# Nanobody mutations against an archaeal DUF371 domain-containing protein

Target, an archaeal DUF371 domain-containing protein: MEYSFEATGHKNVLSKHKSTFEITTDDTLTLKGDCIIGLNSNVTLNDFPEELRQKIQSDDTKIELLLETPNASDRIIGYGSSELTLDHPSDMVCRKSTFTCSRTLMINADKAAIDLDNDLIKDLSNSTKLKVTIKVDD

Starting nanobody, numbered sequentially: QVQLVESGGGLVQPGGSLRLSCVDSRSIVDTSVNNWYRQAPGKERELVAALSYSDRPNYADSVKGRFTISRDNAKNTVYLQMRDLKPEDTAVYYCNLDNPDYDYVNPWGQGTQVTVSS

The two are predicted to dock like this:
Amino acid sequence: MEYSFEATGHKNVLSKHKSTFEITTDDTLTLKGDCIIGLNSNVTLNDFPEELRQKIQSDDTKIELLLETPNASDRIIGYGSSELTLDHPSDMVCRKSTFTCSRTLMINADKAAIDLDNDLIKDLSNSTKLKVTIKVDD
Amino acid sequence: QVQLVESGGGLVQPGGSLRLSCVDSRSIVDTSVNNWYRQAPGKERELVAALSYSDRPNYADSVKGRFTISRDNAKNTVYLQMRDLKPEDTAVYYCNLDNPDYDYVNPWGQGTQVTVSS
């Protein structure tokens, strides 16, 4: 199953956070938000198709996240959890840890903000479009 | 040890008001997404209000227009002002400060009980 949505980079994208990265519907970013890589998302976690939500809300579901900008891409592997509520009104957070809350999209991710492809972050720091594709296996 | 302490709950009649407080010893209110959740008996914990890094509030549909989330960064405190309380608002209320730098040390507090009954 595959689902795509869009966000936008920002001049203040640093992508230096060591344990997470985040995509949000918010339109402002200060340099304190070093986990945020995408803003102005056109969806929230609540907007995900019900079949996708049910798969993400299951323990051990493997989630592949593809991030694409005009000049670069990166792929992150993480996992779902039955503790995920997928109900935050603005934020989607991918975590290397197992922490779950309303903002969490996936846990046990193999990459955080600091690990993302340098050319991807360069594009995002120039406010380019970001395409996000979520893939889950059956 | 890191502590979150919720307070301000109590017994109130329908139509009444309460102001909940959440004090965090980590002093991270200003760098976190500030959240209020509630859990009624036999139900799952649900998000009722959130305050973004830029002070943009969001509310569950069931509380819009009645609840207001705010914070005081100097006091390391998050507030939930509840007005026009209804029996269905009866729950234990929890705050949670989501700061990615603290993923590994972000426990839930004991919460504060709100009971709305005649």

All structures and effects on binding described here were predicted by computer, not measured in a laboratory.

## P100->G/Y104->A

By the score, P100->G/Y104->A in CDR3 was superior to the start and became the running best. The starting nanobody could not be placed reliably. Now the G100 backbone hydrogen-bonded to target S19, while A104 made no lasting contact. Removing a rigid proline or a bulky tyrosine may have let the loop settle.

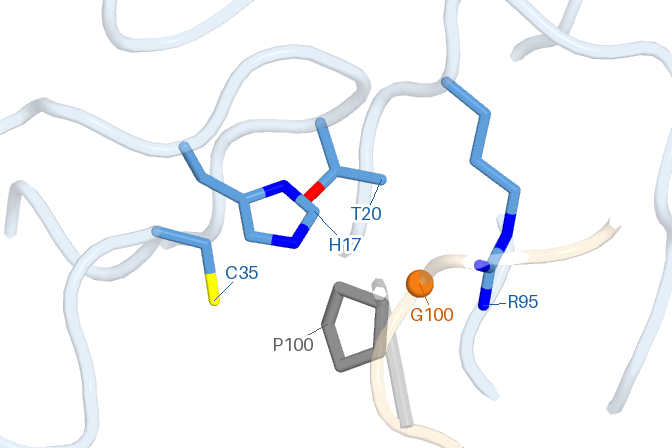
P100->G near target H17, T20, C35 and R95, with the old residue gray, the new orange and the target's blue. In every panel, a dashed line is a polar contact in that particular model; the text counts only contacts that most of the models share.

## Y53->S/D101->L

Y53->S/D101->L was far inferior by the score and was dropped. In CDR2, Y53 had rested against target C35 and I36, while D101 had grazed target H17 and S19. The new design had no dependable placement, possibly for lack of that aromatic packing.

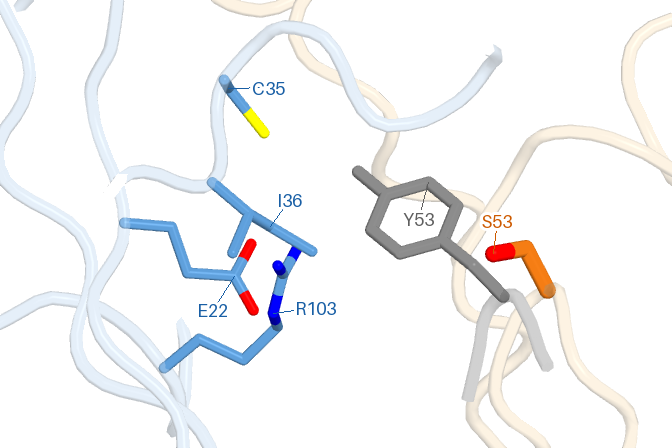
Y53->S near target E22, C35, I36 and R103.

## A50->M/Y53->W/R56->L/Y102->W

A50->M/Y53->W/R56->L/Y102->W scored about level with the running best and was not kept. M50 packed against target H88, W53 added a hydrogen bond to target E22, and W102 lay against target F99 as tyrosine had. Salt bridges from binder R56 and D30 to target D27 and K32 disappeared, perhaps cancelling those gains.

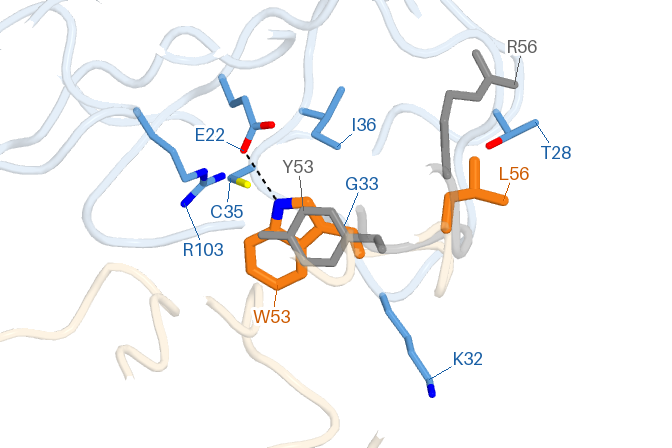
Y53->W/R56->L near target E22, T28, K32, C35 and I36.

## Y53->R/N58->W/G100->N

Y53->R/N58->W/G100->N proved superior by the score and was carried forward. R53 traded aromatic packing for a salt bridge with target E22, despite lying near the positive target R103. W58 retained contact with target P89. Where glycine had offered only backbone, N100 added hydrogen bonds to target T20, E22 and R103. An amide both donates and accepts hydrogen bonds, which plausibly suited this site of mixed charge.

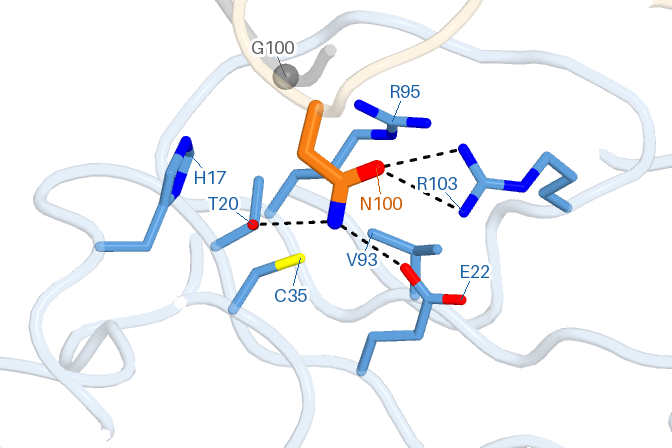
G100->N near target H17, T20, E22, C35 and R103.

## S52->T/S54->G/D103->E/A104->G

S52->T/S54->G/D103->E/A104->G, superior by the score, became the running best. Both serines had only brushed target D26, whereas T52 and the G54 backbone hydrogen-bonded to it. E103 kept a hydrogen bond to target S97 and formed a salt bridge with target R95, as binder D98 lost its own. G104 just reached target F99. The closer fit around target D26 may have contributed.

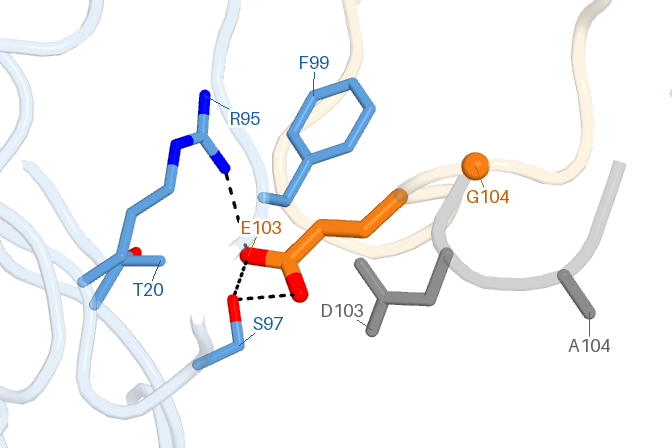
D103->E/A104->G near target R95, S97 and F99, with the old binder superimposed on the new pose.

## R56->K/D101->N

With R56->K/D101->N, the design was superior by the score, and both mutations were kept. R56 had hydrogen-bonded to target T25, and K56 bonded to that residue's backbone. N101 preserved aspartate's hydrogen bond to target H17. Such similar contacts did not explain the gain.

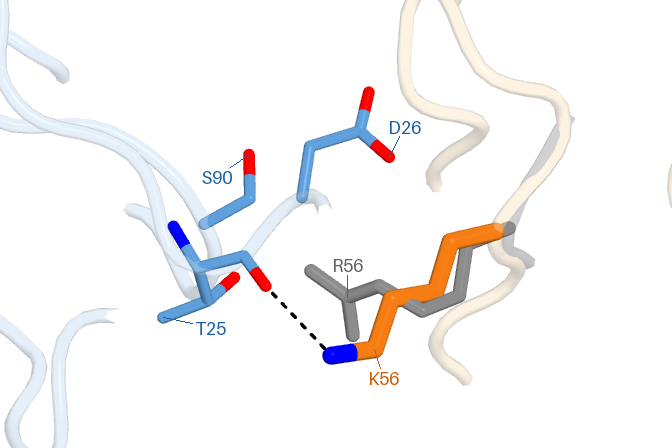
R56->K near target T25, D26 and S90.

## G54->H/N100->L

G54->H/N100->L was greatly inferior by the score and was discarded. G54 had bonded to target D26, and N100 to target T20, E22 and R103, but now no reliable complex emerged. Leucine's side chain cannot hydrogen-bond, a likely cost, although histidine may also have crowded CDR2.

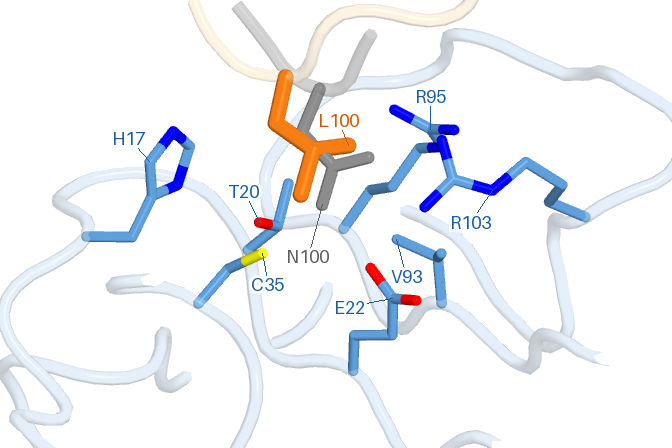
N100->L near target T20, E22, C35 and R103.

## T52->A/K56->Y

The score marked T52->A/K56->Y as far inferior, leaving the running best unchanged. Lacking threonine's hydroxyl, A52 merely skimmed target D26 and S90, and binder G54 also lost its bond to D26. Y56 did not replace lysine's hold on target T25. CDR2 appeared to depend on these polar anchors.

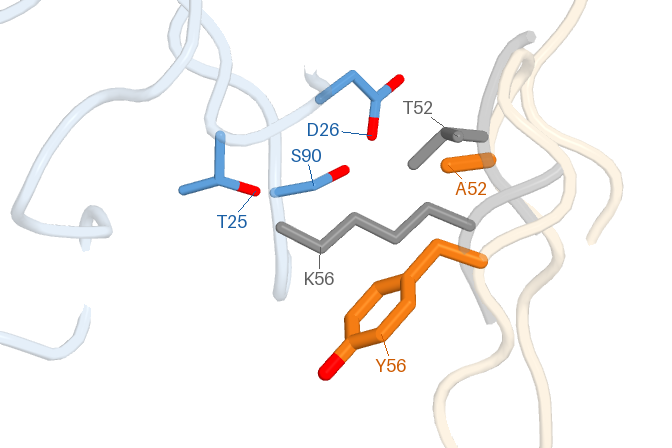
T52->A/K56->Y near target T25, D26 and S90.

## N99->G/N101->R/E103->P

N99->G/N101->R/E103->P was set aside as markedly inferior by the score. N99 had made little contact, but N101 had bonded to target H17, and E103 had engaged target R95, S97 and F99. Placement now became uncertain, perhaps because CDR3 changed shape or grew more positive beside the target's arginines.

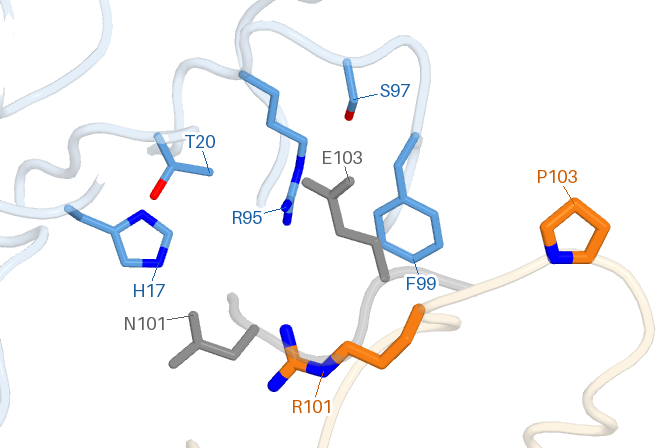
E103->P/N101->R near target H17, R95, S97 and F99, with the variant superimposed on the earlier pose.

## N34->I/E103->D

N34->I/E103->D gave a design superior by the score, the new running best. Neither residue at binder position 34 touched the target consistently. D103 kept glutamate's contacts and also packed against target R95 and S97, while binder D98 regained its salt bridge to R95. The shorter acid may have let both carboxylates share that arginine, though I34 could have helped indirectly.

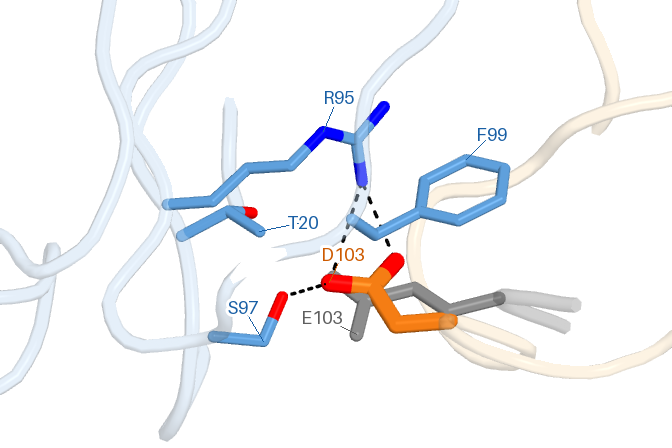
E103->D near target T20, R95, S97 and F99.

## D30->E/N100->D

By the score, D30->E/N100->D was far inferior, and neither mutation was retained. E30 preserved the salt bridge with target K32. D100 formed salt bridges with target R95 and R103, but put a negative charge beside target E22, formerly a hydrogen-bond partner. Binder D98 also lost its bridge to R95. These costs probably outweighed the new ion pairs.

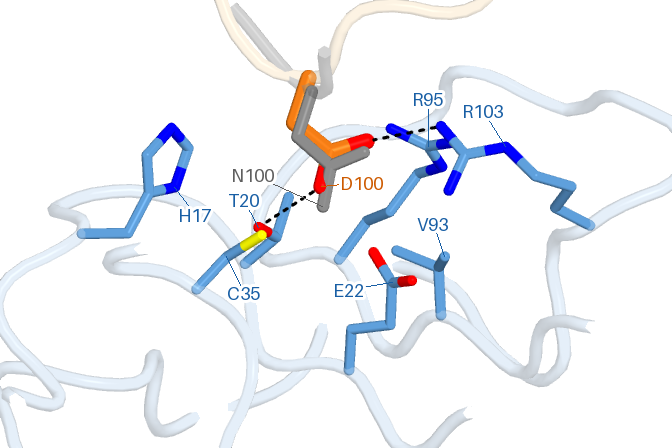
N100->D near target T20, E22, R95 and R103.

## V33->L/R53->L

V33->L/R53->L was inferior by the score, so the running best stood. Binder position 33 shifted its packing from target R103 to H88. L53 gave up arginine's salt bridge with target E22 and backbone bond to target D26, and scarcely met target I36. Removing a positive charge near target R103 apparently did not compensate.

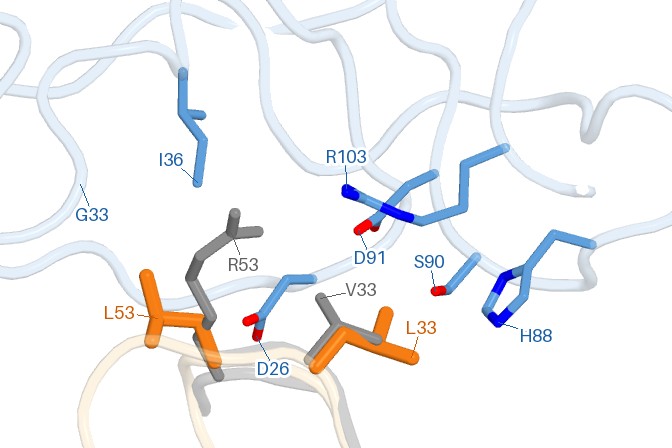
R53->L/V33->L near target D26, I36, H88 and R103.

## G54->S/W58->Y/N100->P/D103->E

G54->S/W58->Y/N100->P/D103->E came out far inferior by the score and was dropped. S54 still bonded to target D26, Y58 added a hydrogen bond to target T25, and E103 still paired with target R95. P100, however, only packed against target H17 and C35, making the loss of asparagine's hydrogen bonds the likeliest cause.

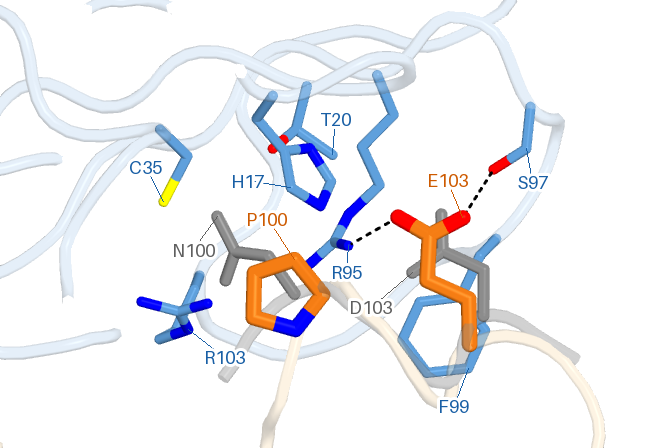
N100->P/D103->E near target H17, C35, R95, S97 and F99.

## A50->N/W58->F/D103->W

A50->N/W58->F/D103->W, inferior by a wide margin in the score, was rejected. N50 gained a hydrogen bond to target H88, and F58 stayed against target P89. W103 lay against target S19, abandoning aspartate's contacts with target R95, S97 and F99. Losing that charged anchor probably mattered most.

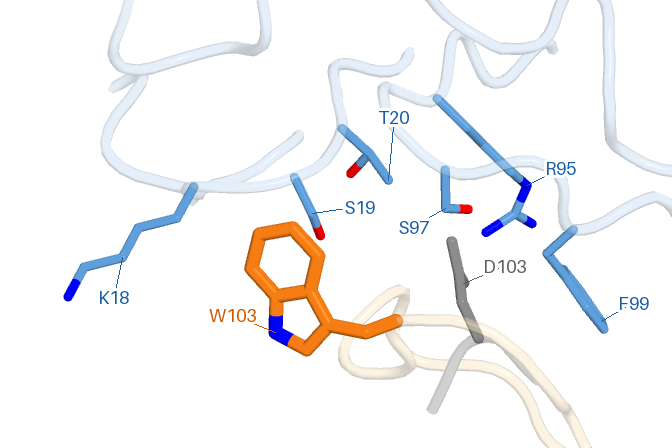
D103->W near target S19, R95, S97 and F99.

## N101->D/D103->P

The N101->D/D103->P design was inferior by the score and was not adopted. D101 maintained the hydrogen bond to target H17. P103 still touched target F99 but had no carboxylate for target R95 and S97, a plausible reason for the decline. Binder Y37 and D98 also lost their bonds to target S102 and R95.

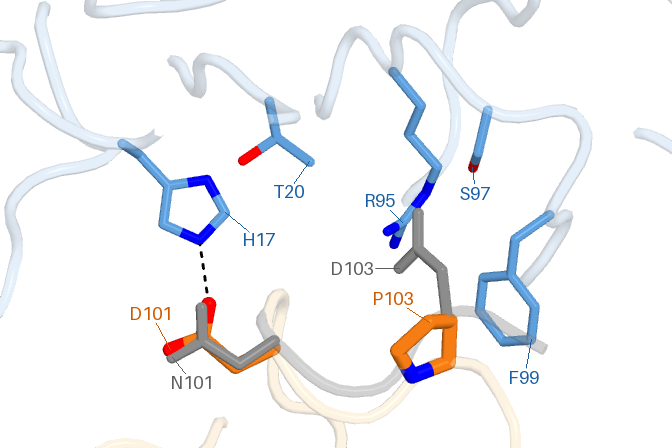
D103->P/N101->D near target H17, R95, S97 and F99.

## What the predictions favored

The best design overall was far superior to the start by the score and had a confidently predicted interface. It carried N34->I/S52->T/Y53->R/S54->G/R56->K/N58->W/P100->N/D101->N/Y104->G.

Final sequence: QVQLVESGGGLVQPGGSLRLSCVDSRSIVDTSVINWYRQAPGKERELVAALTRGDKPWYADSVKGRFTISRDNAKNTVYLQMRDLKPEDTAVYYCNLDNNNYDGVNPWGQGTQVTVSS

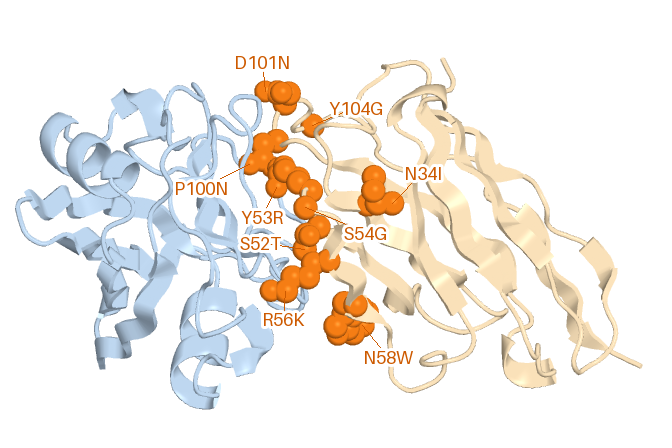
The whole final complex, with the target pale blue, the binder pale orange and side chains differing from the start as orange spheres.

The predictions favored a largely polar interface, although mutations always came in groups, so individual roles remained inferences. In CDR3, they preferred an amide at 100 for target T20, E22 and R103, a hydrogen-bonding residue at 101 for target H17, and short acids at 98 and 103 around target R95. In CDR2, they preferred threonine at 52 and glycine at 54 beside target D26, arginine at 53 for target E22, and an aromatic ring at 58 against target P89.

Designs fared worse with an acid or a nonpolar residue at 100, proline or tryptophan at 103, alanine at 52, or serine or leucine at 53. Preserving matched charges and hydrogen bonds at these positions was favored over gaining contacts elsewhere.